Side chains of a nanobody against a HicB-like antitoxin

A cysteine, the only one in the binding site, sits among the hydrophobic side chains of a helix in the target, a bacterial HicB-like antitoxin domain protein. The site also takes in acidic residues along that helix and several stretches of strand and loop.

Target sequence: MEYTAIIEKTESGMYVAQCEQIPQAITQGKTLKEVKENLIDAINLCLEYNKEETIKQHKGLKYIRRKIVVAK

Starting nanobody sequence: QVQLQESGGGLVQPGGSLRLSCAASGFTFDDPAMNWVRQAPGEGREWVSSILGDADRTYYADSVKGRFTIARDNVKNTLYLLMDSLKSDDTAVYYCARSRLILLPNIEPFDSWGQGTQVTVSS

Computed backbone of the complex, before any changes:
Amino acid sequence: MEYTAIIEKTESGMYVAQCEQIPQAITQGKTLKEVKENLIDAINLCLEYNKEETIKQHKGLKYIRRKIVVAK
Amino acid sequence: QVQLQESGGGLVQPGGSLRLSCAASGFTFDDPAMNWVRQAPGEGREWVSSILGDADRTYYADSVKGRFTIARDNVKNTLYLLMDSLKSDDTAVYYCARSRLILLPNIEPFDSWGQGTQVTVSS
């Protein structure tokens, strides 16, 4: 799955990035390379957190799990 | 060694104002994002506000937007939270925290915390 970064440069020369698909993922970096790498890390943390919260919300319930493939 | 020390908390009436400070040492202060996080009695941690290393961008939880202002002084290595129009729901221990990433809400494990400062809003 592809993610899109919105990247801008601040007046001080710092880069700020936010993921279009996951608006919670915001980061900064001193270089374009650094901010892209940090955003990848932020996206992965958001996905992990959201998965864990969803599982937690179903604690004590009866459910089944099925993998679903979403083709692009 | 990273040290963060909050101060400026206290007892205030509803509608009142406070300014919290966080003195930082042991790292290059203007590199990381800095954050305020609060914990009310019997509640989990709640992200309050974040600021970029260069102070150009600020972010606020909806519950405090328009009432709180985050700021940093990169010369004095100090983080601030200006709190106006305080309500009883703002009663909590307020922590400053350092992060590499700016994640909303409490997603990133912050790598350094202060001891906290108590804010109590009551009549």
């Amino acid at each position: 799955m592809e993610y899109t970064a919105i990247i801008e440069k601040t007046e001080s020369g710092m880069y700020v990035a936010q993921c279009e698909q996951i608006p919670q993922a915001i980061t900064q970096g001193k270089t374009l390379k650094e901010v892209k790498e940090n955003l990848i890390d932020a996206i992965n943390l958001c996905l992990e957190y959201n998965k864990e919260e969803t599982i937690k919300q179903h604690k004590g319930l009866k459910y089944i799990r099925r993998k679903i493939v979403v083709a692009k | 060694q990273v040290q963060l020390q909050e101060s400026g908390g206290g007892l205030v009436q509803p509608g009142g104002s406070l300014r919290l400070s966080c003195a930082a040492s042991g790292f290059t202060f203007d590199d990381p994002a800095m954050n305020w996080v609060r914990q009310a009695p019997g509640e989990g941690r709640e992200w309050v506000s974040s600021i970029l290393g260069d102070a150009d961008r600020t972010y606020y939880a909806d519950s405090v937007k328009g009432r709180f202002t985050i700021a940093r002084d990169n010369v004095k290595n100090t983080l601030y939270l200006l709190m106006d129009s305080l309500k009883s729901d703002d009663t909590a221990v307020y922590y400053c925290a350092r992060s590499r990433l700016i994640l909303l809400p409490n997603i990133e494990p912050f790598d350094s915390w202060g001891q906290g400062t108590q804010v109590t809003v009551s009549s």

Residues are numbered sequentially along each chain, without an antibody numbering scheme. All structures and outcomes here are computed, and none is confirmed by experiment. Each trial makes one or two swaps in the template, meaning the best design so far.

Trial 1. The binder's Asp31, in CDR1, makes a backbone hydrogen bond to target Gln28 and a salt bridge with Lys30. Its Leu103, in CDR3, rests on Ala42 and Leu45 of the target helix. What do Asp31Gly and Leu103Lys do together?

Prediction: Computed binding goes down, and the template stays. The variant cannot be placed reliably on the target, so there are no contacts to read. Removing a salt bridge and putting a charge against a hydrophobic patch are both plausible costs.

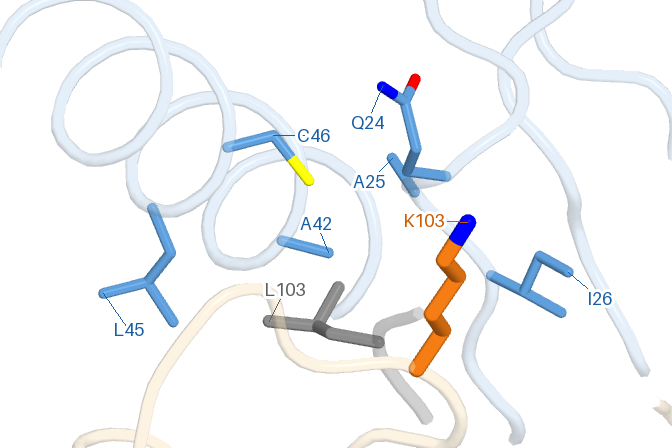
Leu103Lys, with the old side chain in gray, the new one in orange and target residues including Ala42, Leu45 and Cys46 in blue. The close-ups each come from a single predicted structure, whose polar contacts are dashed; the text follows the consensus of the predictions, so the two can differ.

Trial 2. In CDR3, Leu101 lies against target Asn38, Asp41 and Ala42, while the binder's Leu103 covers target Ala42 and Leu45. How does a variant with Leu101His and Leu103Ile compare?

Prediction: It is far superior by the score and becomes the template. His101 keeps the leucine's contacts, reaches target Thr27, and hydrogen bonds to both Thr27 and Asp41. Ile103 sits on target Leu45 and Cys46. Histidine probably suits the partly polar space between strand and helix, although this trial cannot divide the credit.

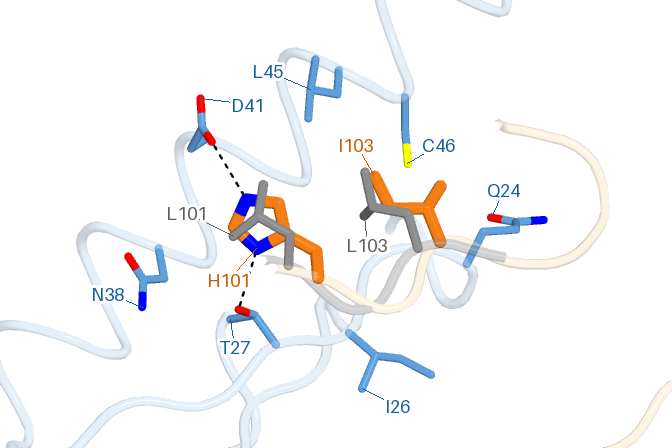
Leu101His and Leu103Ile beside target Thr27, Asn38, Asp41, Leu45 and Cys46.

Trial 3. The binder's His101 now links target Thr27 and Asp41, and its Ile103 touches target Leu45 and Cys46. What follows from His101Ile with Ile103Gly?

Prediction: Predicted binding is much weaker, and neither swap is kept. No dependable model of the complex emerges. Isoleucine cannot make the histidine's side-chain hydrogen bonds and glycine offers the helix no side chain, so either could be responsible.

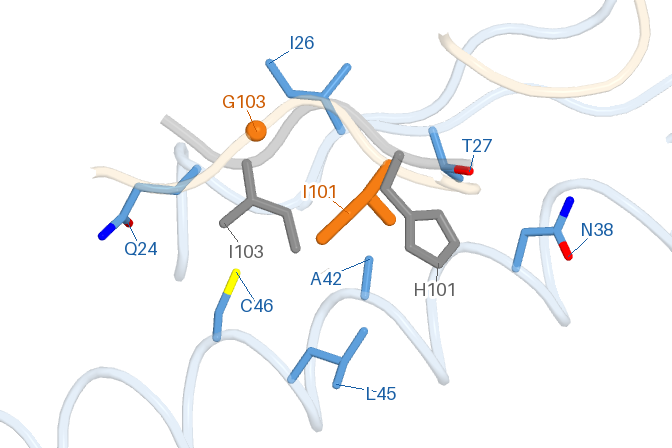
His101Ile and Ile103Gly near target Thr27, Asn38, Ala42, Leu45 and Cys46.

Trial 4. Asp31Asn neutralizes the binder's partner for target Lys30, and His101Asn puts an amide where the ring bonds to target Thr27 and Asp41. Which way does the comparison go?

Prediction: The variant is predicted to bind far worse and is set aside. Asn31 retains the backbone bond to target Gln28 but loses the salt bridge. Asn101 touches target Thr27 and makes a backbone bond to it, yet no longer contacts the helix. Polarity alone may be insufficient at 101, though the missing charge at 31 could also matter.

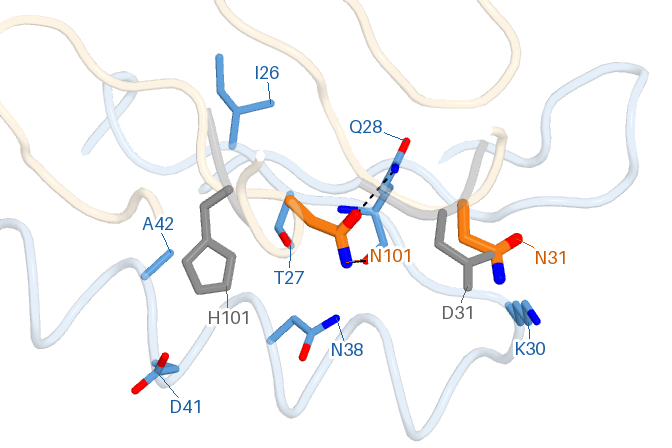
His101Asn and Asp31Asn with target Thr27, Gln28, Lys30 and Asp41.

Trial 5. Gly53 in CDR2 makes a backbone hydrogen bond to target Gln28, and Ile107 in CDR3 leans on target Cys46 and Tyr49. What is the effect of Gly53Glu plus Ile107Val?

Prediction: The pair is inferior by the score, so the template holds. Glu53 keeps the backbone bond and meets target Met14, but the binder's Asp54 and Asp56 lose their packing on target Ser12 and Thr10. Val107 has no consistent contact. A crowded CDR2 or a shortened reach in CDR3 could account for the drop.

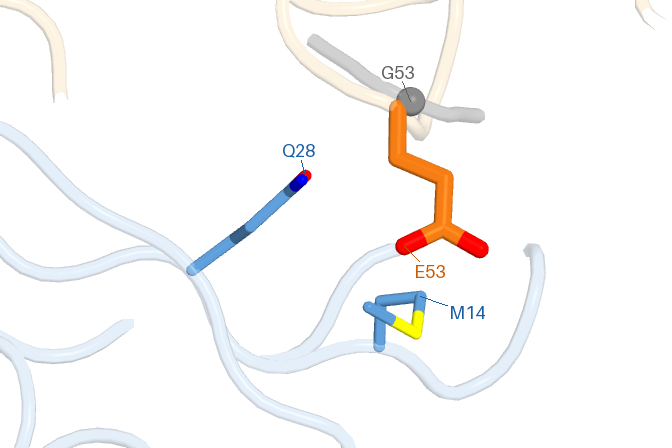
Gly53Glu next to target Met14 and Gln28.

Trial 6. Ile102 in CDR3 pairs backbone to backbone with Ile26 on a target strand and also packs against it. Does the isomer swap Ile102Leu matter?

Prediction: Computed binding falls, and isoleucine stays. Leu102 makes the same kinds of contact with target Ile26, so the local picture does not explain the result. Farther off, the binder's Asp54 and Asp56 again lose packing.

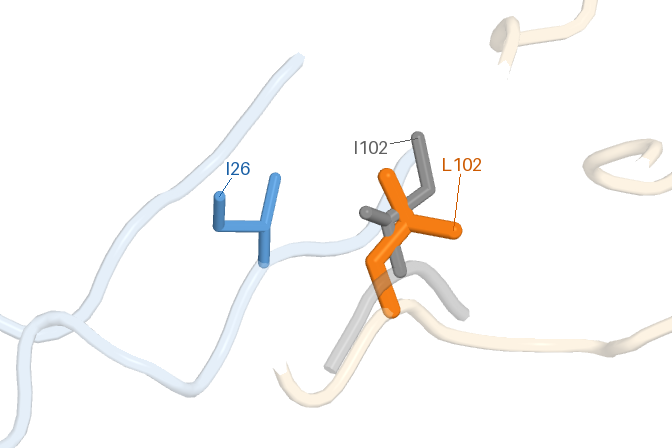
Ile102Leu against target Ile26.

Trial 7. Later in CDR3, Asn106 only grazes target Tyr49, and the binder's Glu108 has no lasting partner. What happens with Asn106Ser and Glu108Arg?

Prediction: This variant is predicted to bind better, and both swaps enter the template. Ser106 settles against target Tyr49, and Arg108 forms salt bridges with target Glu48 and Glu52. The binder's Arg100 and Leu104 gain backbone bonds to target Thr27 and Gln24, while some packing by CDR2 and Ile102 is lost. Reversing the charge beside an acidic stretch of helix probably contributes.

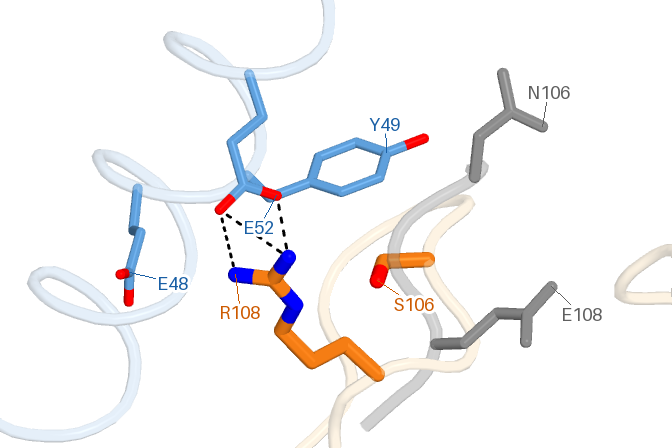
Glu108Arg and Asn106Ser alongside target Glu48, Tyr49 and Glu52.

Trial 8. With the binder's Arg108 paired to target Glu48 and Glu52, what does Arg108His do on its own?

Prediction: Predicted binding weakens, so arginine is retained. His108 merely brushes target Tyr49, the salt bridges disappear, and the binder's Arg100 loses its backbone bond to target Thr27. Histidine is shorter and mostly uncharged, which suggests that this position benefits from reach and positive charge.

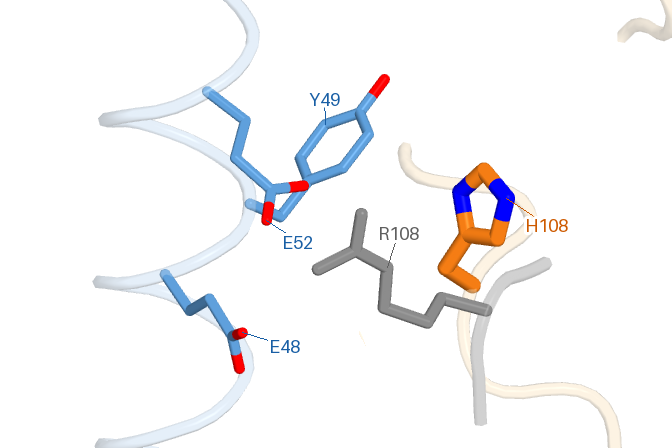
Arg108His with target Glu48, Tyr49 and Glu52.

Trial 9. Pro32 in CDR1 makes only glancing contact with target Gln28. How does Pro32Tyr fare?

Prediction: Computed binding goes up, and Tyr32 is carried forward. The tyrosine itself hardly meets target Gln28, so its own contacts offer no explanation. Elsewhere, binder Asp30 gains a backbone bond to Gln28, binder Leu52 loses contact with that residue, and binder Arg108 now lies against target Tyr49. Replacing the rigid proline may let CDR1 settle differently.

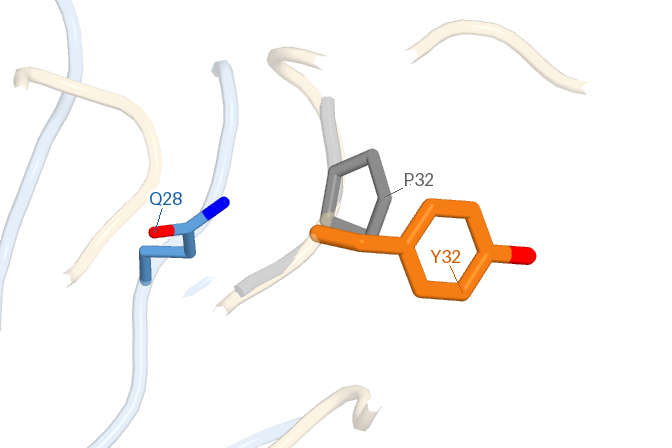
Pro32Tyr near target Gln28.

Trial 10. Asp54 in CDR2 touches and hydrogen bonds to target Thr10, and the binder's Ile102 holds its backbone pairing with target Ile26. What comes of Asp54Lys combined with Ile102Leu?

Prediction: Predicted binding is about the same, and the template is unchanged. Lys54 lies along target Ser12 and Met14, while binder Asp56 picks up hydrogen bonds to target Thr10 and Ser12. Leu102 keeps the pairing and packs against target Ile26. The rearranged CDR2 may offset the cost that leucine carries in trial 6, though the template has changed since then.

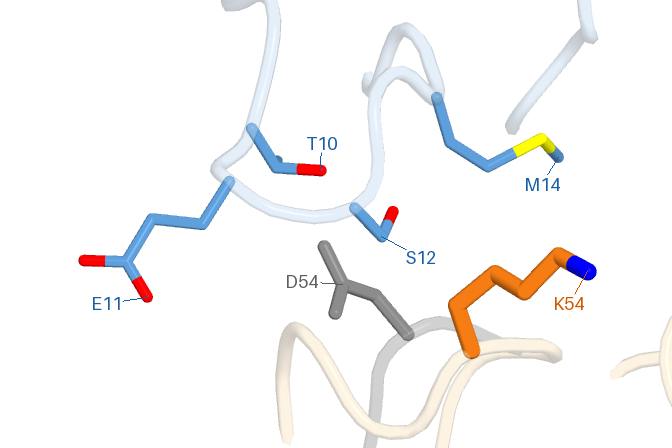
Asp54Lys beside target Thr10, Ser12 and Met14.

Trial 11. The binder's Asp31 and Gly53 both make backbone bonds to target Gln28, and the aspartate also pairs with target Lys30. Where do Asp31Leu and Gly53His leave the design?

Prediction: It is inferior by the score, and both swaps are dropped. Leu31 touches target Met14 and Lys30 without a salt bridge. His53 hydrogen bonds to target Thr10, Ser12 and Gln28, but the binder's Asp54 and Asp30 lose their bonds to the target. The new contacts apparently do not repay those they displace.

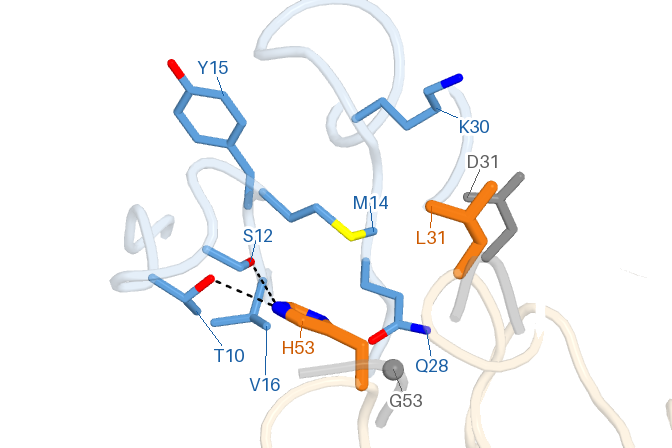
Gly53His and Asp31Leu among target Thr10, Ser12, Met14, Gln28 and Lys30.

Trial 12. The binder's Ile103 rests on target Leu45 and Cys46. What happens when Ile103Leu alone restores the starting residue?

Prediction: Computed binding drops sharply, and isoleucine stays. Leu103 actually touches more of the target, spanning Ala25, Ala42, Leu45, Cys46 and Tyr49. However, binder Leu104 loses a backbone bond to target Gln24, and binder Leu52 leaves target Ile26. Isoleucine, which branches next to the backbone, may better hold the loop in an extended shape along the strand. This suggests that it contributes to the gain in trial 2.

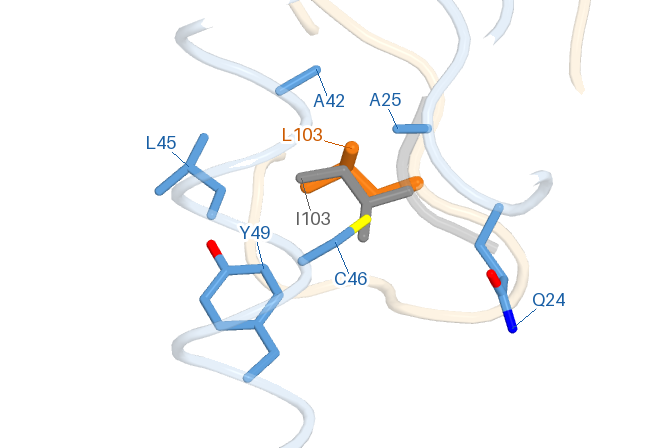
Ile103Leu amid target Gln24, Ala25, Ala42, Leu45, Cys46 and Tyr49.

Trial 13. The binder's His101 hydrogen bonds to target Thr27 and Asp41 and lies against Asn38 and Ala42. What is the result of His101Gly?

Prediction: The design is predicted to bind much worse, so histidine remains. Gly101 scarcely reaches target Ile26 and Thr27, and the binder's Leu52 and Leu104 both come away from Ile26. As the only swap here, it shows that the side chain matters in the model, probably because it both fills the space and bonds to each side.

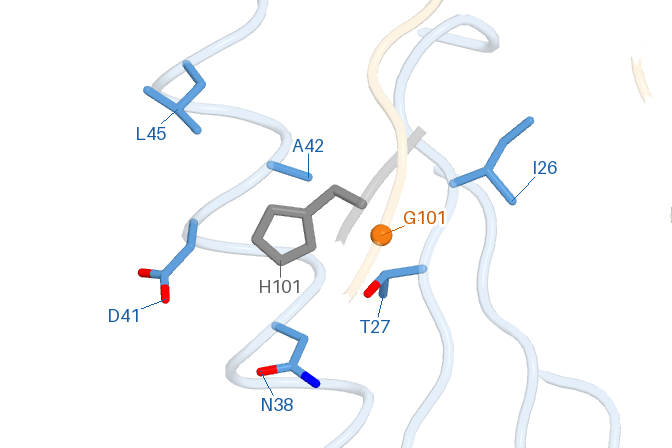
His101Gly with target Ile26, Thr27, Asn38, Asp41 and Ala42.

Trial 14. Binder Asp54 bonds to target Thr10, and binder Ile103 meets target Leu45 and Cys46. How do Asp54Ser and Ile103His compare with the template?

Prediction: They are far inferior by the score and are not kept. Ser54 trades target Thr10 for Met14. His103 bonds to the backbone of target Ala42 and touches Leu45, Cys46 and Tyr49, but binder Leu104 loses packing and a backbone bond to target Gln24. The echo of trial 12 points to a poor fit at 103, although the serine may share the blame.

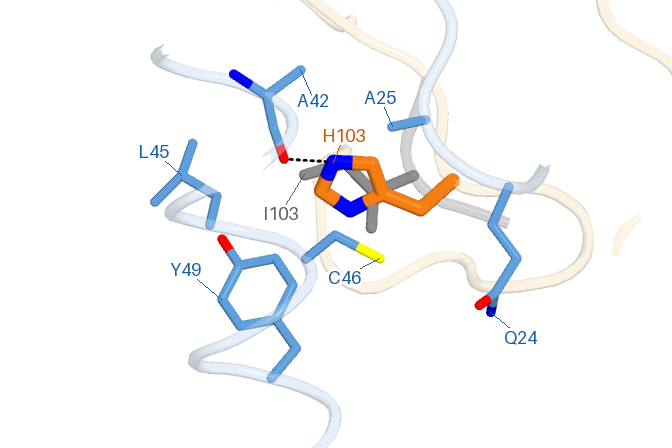
Ile103His near target Gln24, Ala42, Leu45, Cys46 and Tyr49.

Trial 15. Ser106 in CDR3 sits against target Tyr49. What does the larger side chain of Ser106Tyr do?

Prediction: Predicted binding is stronger, and Tyr106 joins the template. It lies against target Tyr49 and Asn50 and hydrogen bonds to Asn50. The ring probably covers more of the helix than serine or asparagine can, while still offering a polar group.

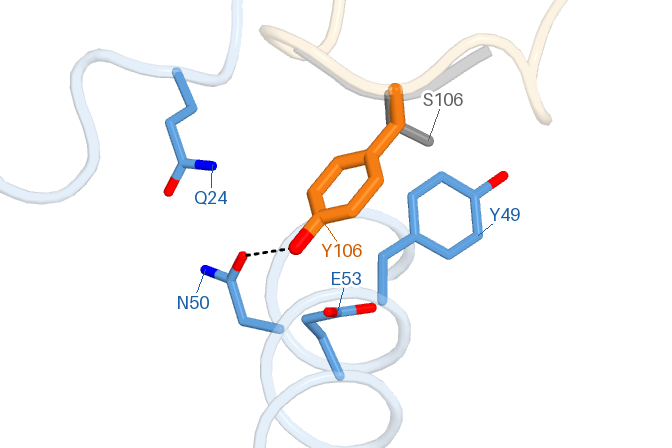
Ser106Tyr beside target Gln24, Tyr49, Asn50 and Glu53.

Trial 16. Binder Asp31 engages target Gln28 and Lys30, and binder Ile102 pairs with and packs against target Ile26. What if both grow, through Asp31Glu and Ile102Phe?

Prediction: Computed binding falls steeply, and the template stands. The variant has no trustworthy bound arrangement, so any reason is tentative. Phenylalanine may be too bulky for the strand pairing, and glutamate may carry its charge too far out.

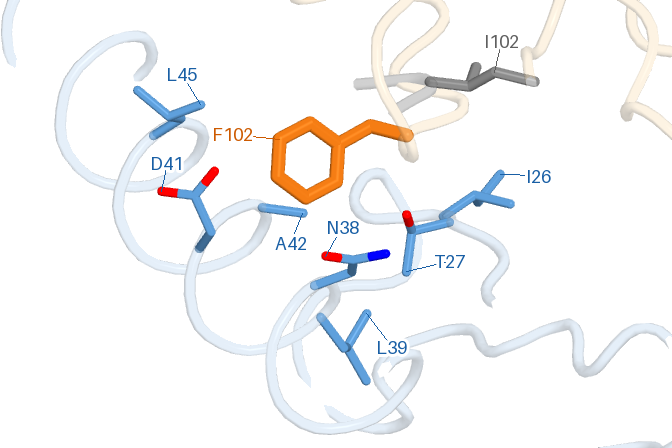
Ile102Phe, laid onto the template's pose, with target Ile26, Thr27, Asn38, Ala42 and Leu45.

Trial 17. Pro109 in CDR3 leans on target Tyr49. Does Pro109Val change anything?

Prediction: The two are about level by the score, and proline stays. Val109 only skims target Leu45 and Tyr49, which suggests that packing from this position contributes little.

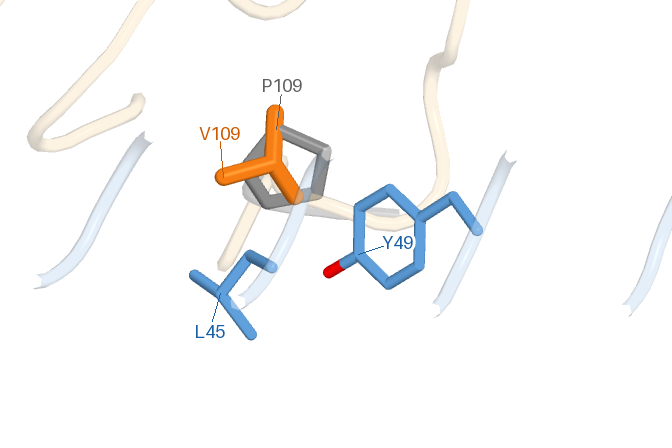
Pro109Val next to target Leu45 and Tyr49.

The best design of the series is the template from trial 15. It differs from the start by Pro32Tyr, Leu101His, Leu103Ile, Asn106Tyr and Glu108Arg, is predicted to bind far better, and has a confidently modelled interface.

Its sequence: QVQLQESGGGLVQPGGSLRLSCAASGFTFDDYAMNWVRQAPGEGREWVSSILGDADRTYYADSVKGRFTIARDNVKNTLYLLMDSLKSDDTAVYYCARSRHIILPYIRPFDSWGQGTQVTVSS

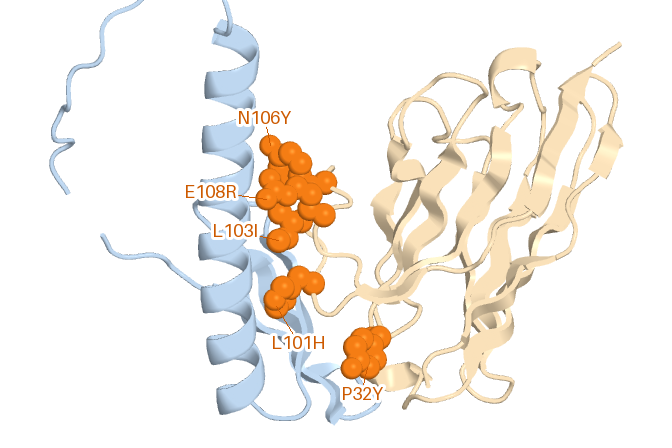
The whole final complex, with the target in pale blue, the binder in pale orange and the side chains that differ from the start as orange spheres.

Against this target, the predictions favor a CDR3 that pairs its backbone with target Gln24 and Ile26 while fitting side chains against the helix. The clearest preferences are histidine at binder position 101, bridging target Thr27 and Asp41, and isoleucine at 103, over target Leu45 and Cys46. Isoleucine is also preferred at 102. Farther along, they favor tyrosine at 106, against target Tyr49 and Asn50, and a long, positive side chain at 108, near target Glu52.

In CDR1, the predictions favor tyrosine over proline at 32 and are consistent with keeping aspartate at 31 opposite target Lys30. Glycine at 53 in CDR2 also looks worth keeping, though neither 31 nor 53 is ever changed alone. Position 109, and perhaps 54, appears more tolerant. The changes to avoid are stripping the side chain from 101, giving up the positive charge at 108, and treating leucine as interchangeable with isoleucine at 102 or 103, even when it touches more of the target.